Editing a minibinder against a TonB family protein

The target is a TonB family protein from Pseudomonadota.

Target sequence: VSAAAYASQVHRILQSRTTALGLNARGNVSVSFAIDAAGRMASSGIIRSSGDDGVDHAIRTMLARSSFPAPPSGRFSGSVTIRIQ

Starting binder sequence: SKVTEKDIKDLAKEAAKALGKDPSVLKAFEQPDQSAEEVIYNFFKIFFKIASGGKDSISKKDAKKATKEFAKLAKENGEKDLEKAQKVLFKLLN

Backbone model:
């Protein structure tokens, strides 16, 4: 799996998990993160707030609990914008 | 020399000034409830946490290397405004 393909996979996973939260809000949230060799979310944070503290809290919680397939290079860092609805 | 978390706020201010030379670029960072400078600060703060591995500081050399890597990843993720902010950060760390 290339780094570009992995990045797309991570974005899709995060978007799917955000959608699954069932948030009754509209907007975007931008996040940065690091995924370790085991596929765990080692670091994360919100760059652009959704404008709603409850939504931001739910996103932070989801990010902190997320795991992923092991990255091809042993570690992956990135930033993505996730749509809330 | 080293980059610390305290430096991040100043770097974000300088980056906002540099990006503001093209108002359309700076405006891409604005949100209804967040200034462009605040968004850039949040981005650099999280970048620092990741690049330093949670430590209090990172060498200027390592910060520059991480900035280039983060800019490339931002580009690959379609985050053009974040890529530009990282490139400005690279210049500011010279």
């Amino acid at each position: 799996v290339s780094a570009a393909a992995y990045a797309s996979q991570v974005h899709r996973i995060l978007q799917s998990r955000t959608t699954a939260l069932g948030l009754n809000a509209r907007g975007n949230v931008s996040v940065s993160f690091a995924i370790d060799a085991a596929g765990r979310m080692a670091s994360s944070g919100i760059i652009r707030s959704s404008g709603d503290d409850g939504v931001d809290h739910a996103i932070r919680t989801m990010l902190a609990r997320s795991s992923f397939p092991a990255p091809p290079s042993g570690r992956f860092s990135g930033s993505v914008t996730i749509r809330i609805q | 020399s080293k980059v610390t978390e305290k430096d991040i706020k100043d770097l974000a201010k300088e980056a906002a000034k540099a990006l503001g030379k093209d108002p359309s670029v700076l405006k891409a960072f604005e949100q209804p409830d967040q200034s462009a400078e605040e968004v850039i600060y949040n981005f650099f703060k999280i970048f620092f946490k990741i690049a330093s591995g949670g430590k209090d500081s990172i060498s200027k050399k390592d910060a520059k290397k991480a900035t280039k890597e983060f800019a490339k990843l931002a580009k690959e993720n379609g985050e053009k405004d974040l890529e530009k902010a990282q490139k400005v950060l690279f210049k500011l760390l010279n």

All structures and outcomes here are a model's predictions, and none has been measured in an experiment.

The first variant is F43Y, in the binder's third helix, where the phenylalanine rests against the target's I47. Predicted affinity falls sharply, and the starting design remains the running best. The model cannot place this variant with confidence, so there are no new contacts to read. Tyrosine adds only a hydroxyl, which suggests that this greasy spot has little tolerance for extra length or polarity.

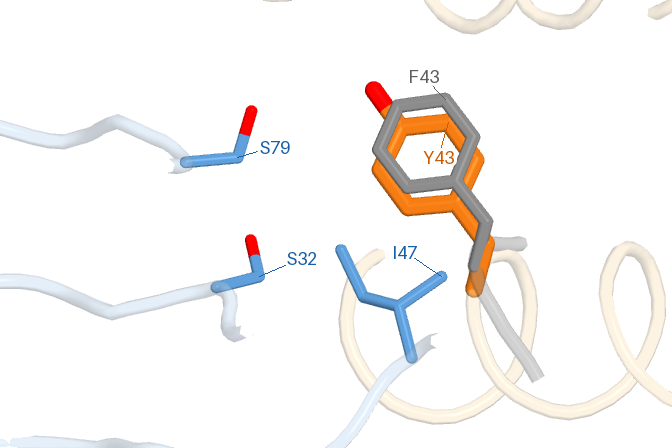
Close-up of F43Y, with the old side chain in gray, the new one in orange and target residues S32, I47 and S79 in blue. Throughout, dashed lines are the polar contacts of just the one model drawn; only those that persist from model to model count as bonds in the text.

Q34G removes the side chain of a loop glutamine that lies against target S49 and hydrogen-bonds to its backbone. The modelled interaction gets much weaker, with no dependable binding position. Glycine cannot reach across as glutamine does, and it probably loosens the loop as well.

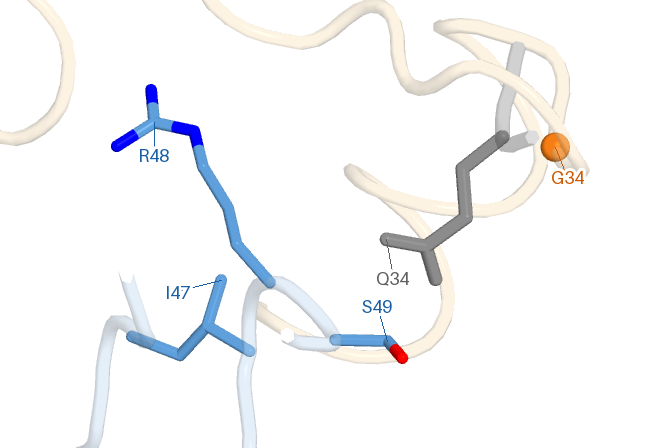
Q34G laid onto the earlier design's pose, with target I47, R48 and S49.

E79D shortens an acid in the loop between the binder's fourth and fifth helices. The glutamate leans on target V80 and hydrogen-bonds to both the backbone and the side chain of target T81. This variant is far inferior by the score, and its placement is uncertain. Since the charge is unchanged, the likely problem is reach: aspartate may fall a methylene short of those partners.

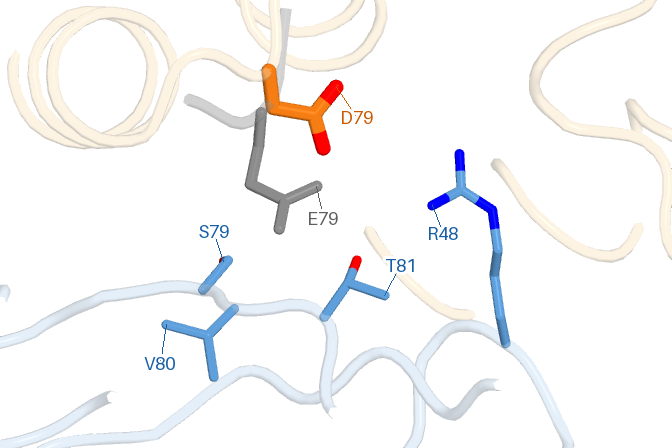
E79D superposed on the earlier design's pose, with target R48, S79, V80 and T81.

V39Y puts a large aromatic ring in the third helix, where valine sits against the target's R48. The edit is expected to hurt a great deal. No reliable complex emerges, but a reasonable guess is that the ring crowds a space that a compact valine fills neatly.

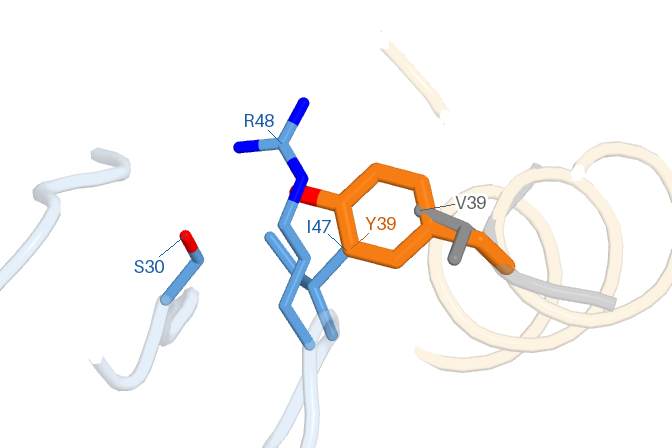
V39Y laid onto the earlier design's pose, near target S30, I47 and R48.

L73A trims a leucine in the fourth helix that contacts F76 and S77 on a target strand. The variant outperforms the starting design in silico and becomes the running best. The alanine only grazes target S77 and G78, and elsewhere binder Q34 stops packing against target S49, so the contacts do not explain the gain. Perhaps a smaller side chain lets the helix settle more comfortably along the strand.

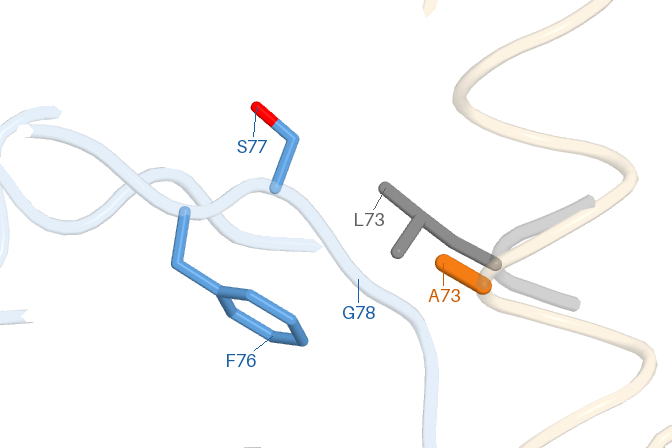
L73A beside target F76, S77 and G78.

With L73A carried forward, N42L replaces a third-helix asparagine that touches target I47 and hydrogen-bonds to its backbone. Predicted affinity falls steeply, and the model no longer settles on a pose. Leucine is similar in size, but its side chain cannot hydrogen-bond, so it may cover a polar group on the target strand while leaving it without a partner.

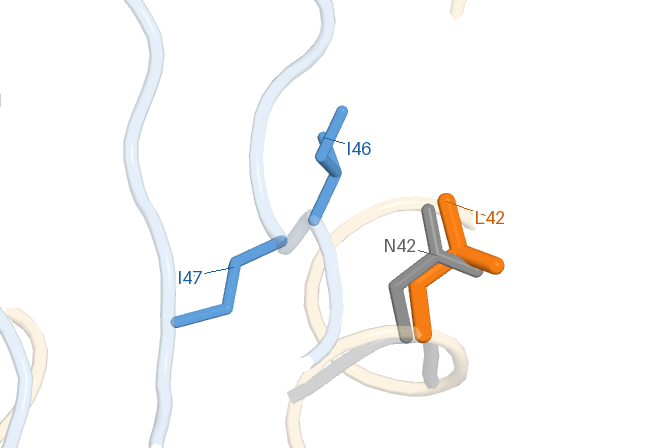
N42L superposed on the earlier design's pose, with target I46 and I47.

A28D introduces an acid in the second helix, at an alanine that only brushes target R48. It underperforms the running best by a wide margin in silico. One might imagine a salt bridge to the arginine, but there is no trustworthy structure to support one. The spot may be too tight or too sheltered for a carboxylate.

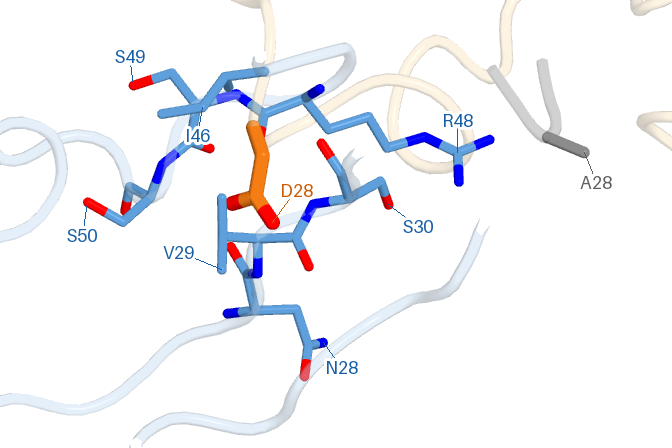
A28D laid onto the earlier design's pose, with target residues including N28, S30, R48 and S49.

D33H changes a loop aspartate that makes only glancing contact with target S49 and G51. The modelled interaction gets much stronger, and D33H joins L73A in the running best. The histidine lies against both target residues and hydrogen-bonds to their backbones, while binder Q34 regains its packing on target S49. The imidazole plausibly suits this target loop because it offers a flat surface and can donate a hydrogen bond, whereas aspartate would be repelled by exposed carbonyl oxygens.

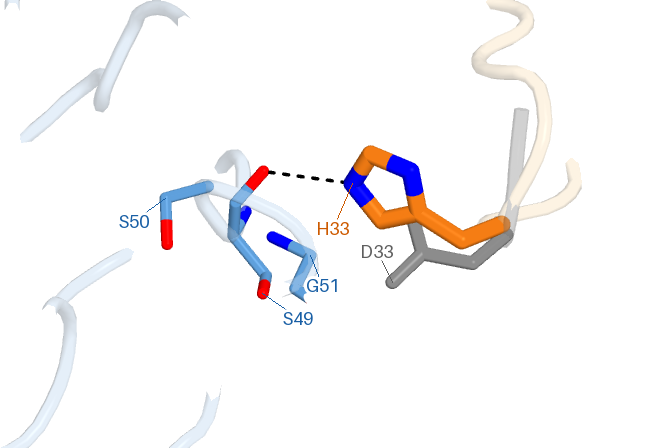
D33H beside target S49, S50 and G51.

F43M exchanges the third-helix ring that rests on target I47 for a flexible hydrophobic chain. By the score, the variant is far inferior to the running best. Methionine still reaches I47, but binder I50 loses its contact with target S32. Taken with F43Y, this suggests that the site depends on the particular shape of phenylalanine, and that being hydrophobic is not enough.

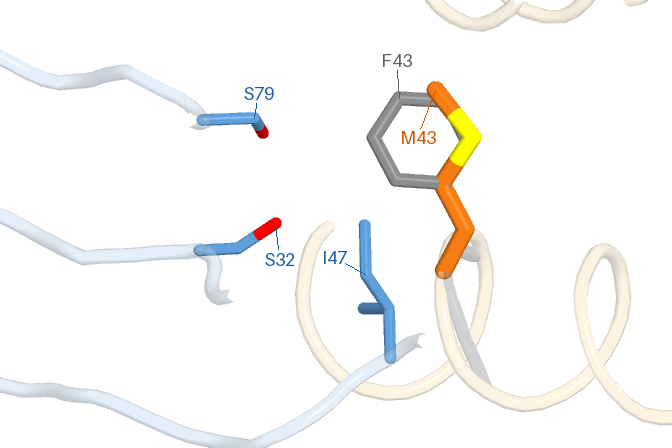
F43M with target S32, I47 and S79.

H33R replaces the loop histidine that packs against target S49 and G51 and bonds to their backbones. The result is a large fall in predicted affinity, so histidine stays. Arginine retains only a hydrogen bond to the G51 backbone, and binder Q34 again loses its packing on target S49. A donor alone seems insufficient here; the compact ring probably fits the loop in a way that a long, charged chain cannot.

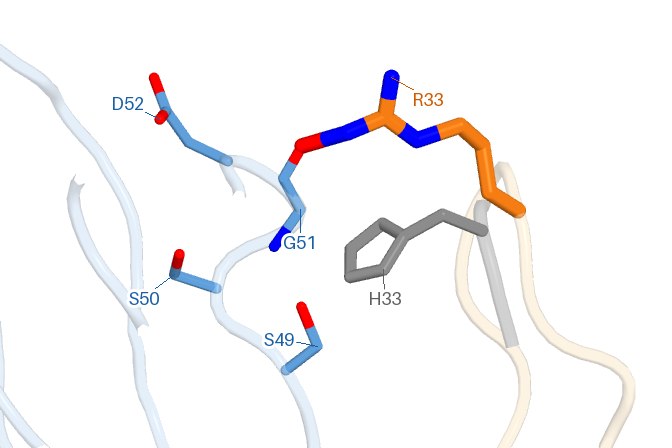
H33R with target S49, S50, G51 and D52.

V39K places a lysine in the third helix, at the valine that contacts target R48. The modelled interaction becomes far weaker, and the binder finds no convincing position. Repulsion between lysine and arginine could contribute, though the neutral tyrosine also fared poorly, so the loss of valine's close fit may be the common cause.

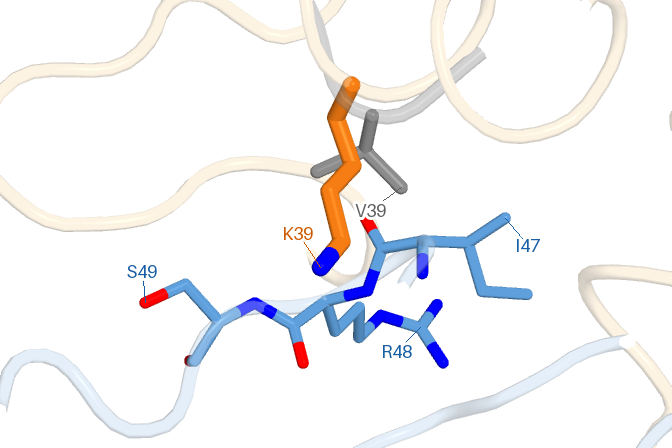
V39K superposed on the earlier design's pose, with target I47, R48 and S49.

V39A cuts the same valine, next to target R48, down to a methyl group. This edit is expected to hurt severely, and again the complex is unresolved. With aromatic, charged and smaller replacements all doing poorly, the position appears to need about the volume and branched shape of valine to support the arginine's side chain.

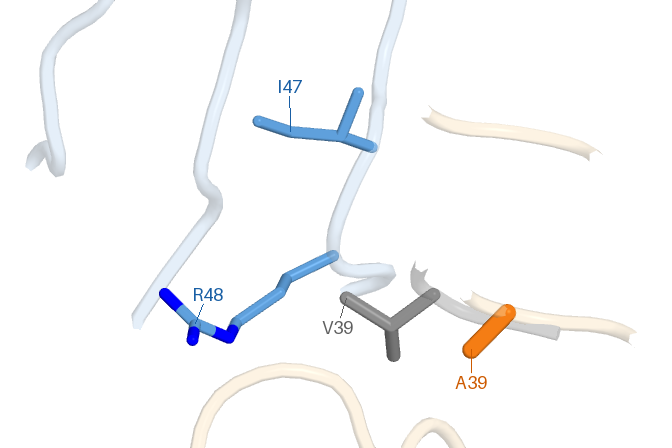
V39A laid onto the earlier design's pose, with target I47 and R48.

Q31T shortens a loop glutamine that lies against target R48 and, in the running best, hydrogen-bonds to the backbone of target S49. Predicted affinity rises, and Q31T is carried forward with D33H and L73A. Threonine keeps the contact with R48, and the backbone of binder F29 gains a hydrogen bond to that arginine. Meanwhile binder H33 gives up its packing on target S49 and its bonds to the S49 and G51 backbones. The short, branched residue may reshape the loop so that R48 is better held, which apparently outweighs those losses.

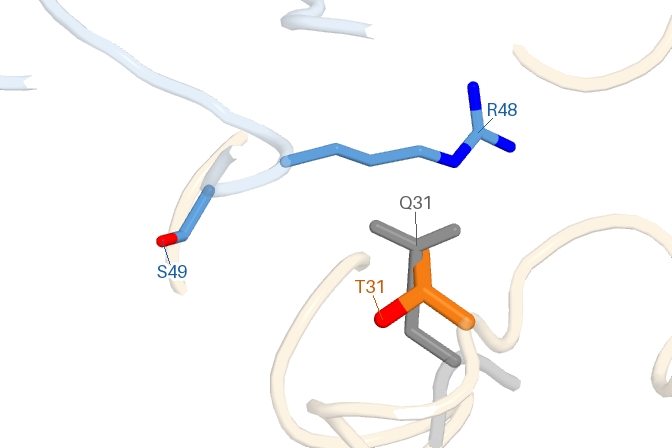
Q31T beside target R48 and S49.

Q34K puts lysine in place of the loop glutamine that touches target S49 and bonds to its backbone. In silico, the variant heavily underperforms the new running best. Lysine finds no lasting partner. Binder L82 picks up target I47, but binder F29, H33 and I46 lose their contacts with target R48, G51 and S32, respectively. Together with Q34G, this points to the glutamine's neutral amide as an anchor for the loop.

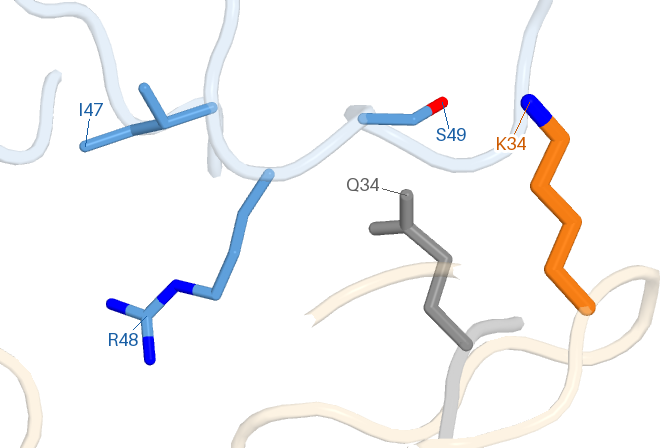
Q34K with target I47, R48 and S49.

E76M swaps a fourth-helix glutamate, which contacts A4 in a target helix, for an uncharged residue of similar length. It proves greatly inferior by the score. Methionine makes no stable contact with the target, and the binder shifts. Binder Q34, Q86 and F90 now meet target R48, S79 and S77, respectively, but binder F29 loses its bond to R48 and binder I46 comes away from target I46 and I47. The glutamate may help set the binder's orientation, and the new contacts seem a poor trade for the central ones.

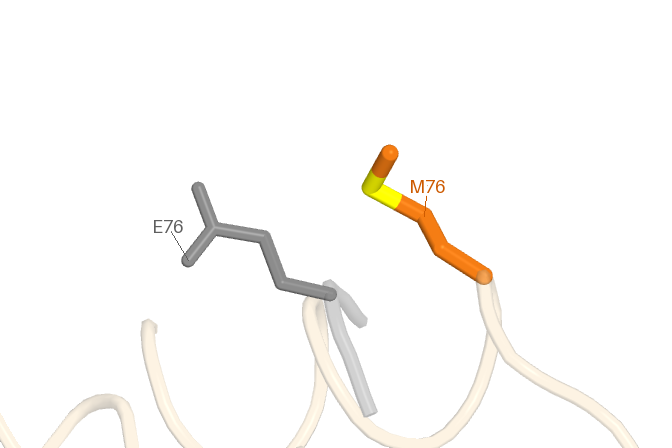
E76M with the old binder laid onto the new pose, and no target residue close enough to draw.

I46S puts a small polar residue in the binder's third helix, where isoleucine spans target S32, G45, I46 and I47. The modelled interaction weakens greatly. Serine forms a hydrogen bond to target S32 but gives up the broad packing. That polar contact probably cannot repay the loss of a hydrophobic side chain covering neighbouring strands.

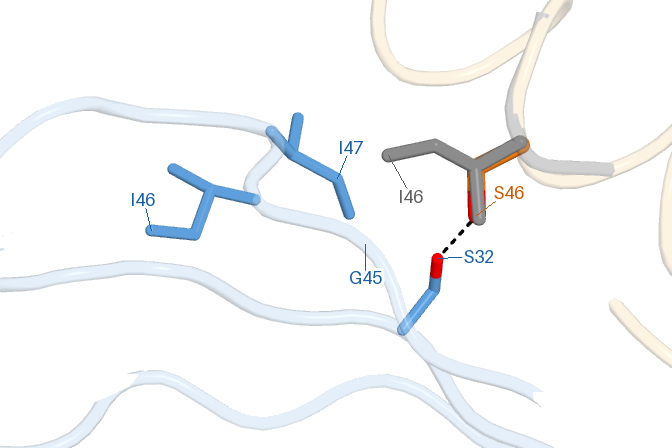
Binder edit I46S with target S32, G45, I46 and I47.

F29K changes the second-helix phenylalanine whose backbone hydrogen-bonds to target R48. Predicted affinity drops far below that of the running best. Lysine has no persistent target contact, and the backbone of binder A28 also lets go of R48. Binder I46 loses target I47 and binder E76 loses target A4, although binder H33 recovers its earlier contacts with target S49 and G51. Because the original bond comes from the backbone, the ring probably acts indirectly, by holding this helix in position.

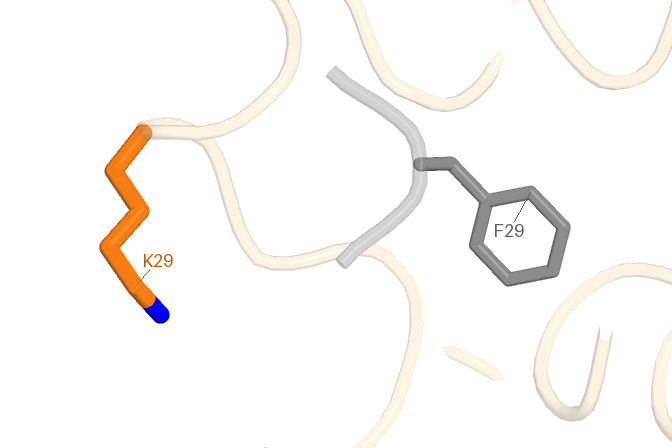
F29K with the old binder superposed on the new pose, and no target residue within drawing range.

E79S replaces the loop glutamate that rests on target V80 and hydrogen-bonds to target T81. The edit is expected to hurt badly, and it leaves the binding position in doubt. Serine can hydrogen-bond but is shorter even than aspartate, so both edits at this position fit the idea that the full length of glutamate is needed.

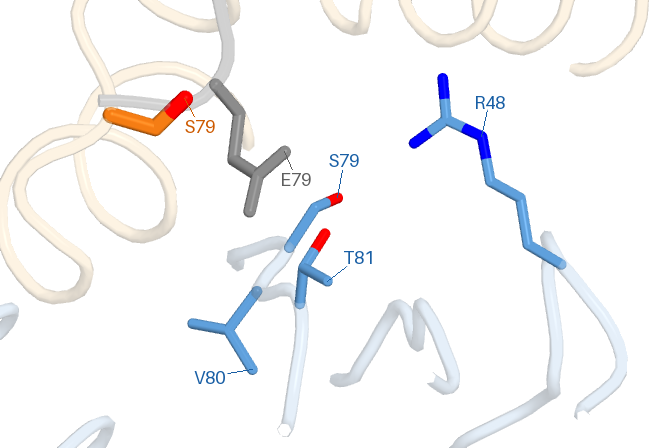
Binder edit E79S laid onto the earlier design's pose, with target R48, S79, V80 and T81.

F29E puts a negative charge at the phenylalanine that bonds through its backbone to target R48. The variant strongly underperforms the running best in silico. Glutamate does not engage the target consistently, and binder A28 again loses its backbone bond to R48. Binder H33 gains a bond to the target S49 backbone, and binder I50 and L82 reach target S43 and I47, respectively, without making up the difference. Since both charges do similar damage, losing the ring is the likelier cause.

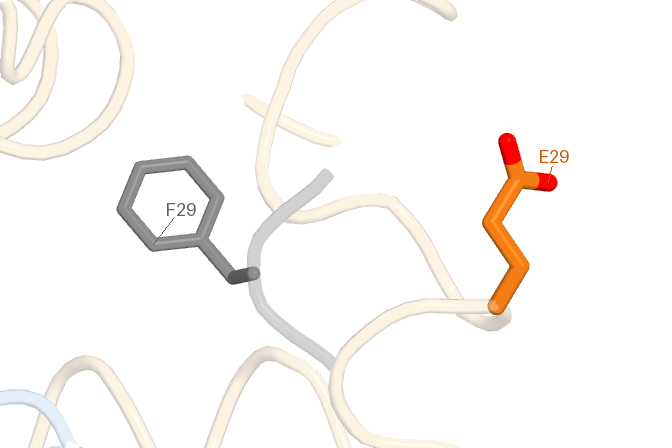
F29E with the old binder laid onto the new pose, and no target residue near enough to show.

The best design overall is Q31T+D33H+L73A, with a predicted affinity far above that of the starting design and a confidently modelled interface.

Final binder sequence: SKVTEKDIKDLAKEAAKALGKDPSVLKAFETPHQSAEEVIYNFFKIFFKIASGGKDSISKKDAKKATKEFAKAAKENGEKDLEKAQKVLFKLLN

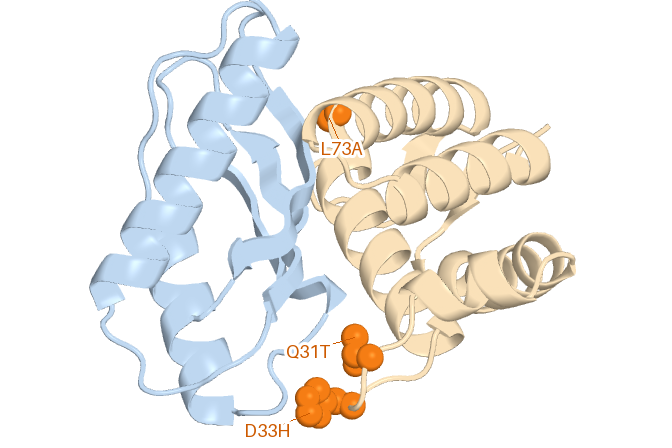
The whole final complex, with the target in pale blue, the binder in pale orange and the side chains of Q31T+D33H+L73A as orange spheres.

For this target, the predictions favor closely fitted hydrophobic side chains over the strand that carries I47 and R48. The binder's third helix supplies them: a compact, branched V39 against target R48, a plain aromatic F43 against target I47, and a bulky aliphatic I46 across target S32 and G45 to I47, with binder I50 extending the patch to target F33 and A34. Target R48 is also held by the backbones of binder A28 and F29, by a short T31 and by a salt bridge from D81. That arrangement does best with binder position 28 small and position 29 aromatic.

Around this patch, the predictions favor polar side chains that can just reach the target's backbone. These are neutral amides at binder N42 and Q34 for target I47 and S49, and a full-length glutamate at binder E79 for target T81, next to the bond from binder N77 to target S79. Histidine is preferred at binder position 33, where it ends up bonding to the backbone of target S50 and lying against G51. In the fourth helix, alanine is preferred to leucine at 73, and glutamate to methionine at 76.

The edits to avoid, by these predictions, are resizing V39, altering the F43 ring, trading the packing of binder I46 for a hydrogen bond, shortening E79 and removing the amides at 34 or 42. New charges at binder positions 28, 29 and 39 are also disfavored, including the acids at 28 and 29 that look like natural partners for target R48.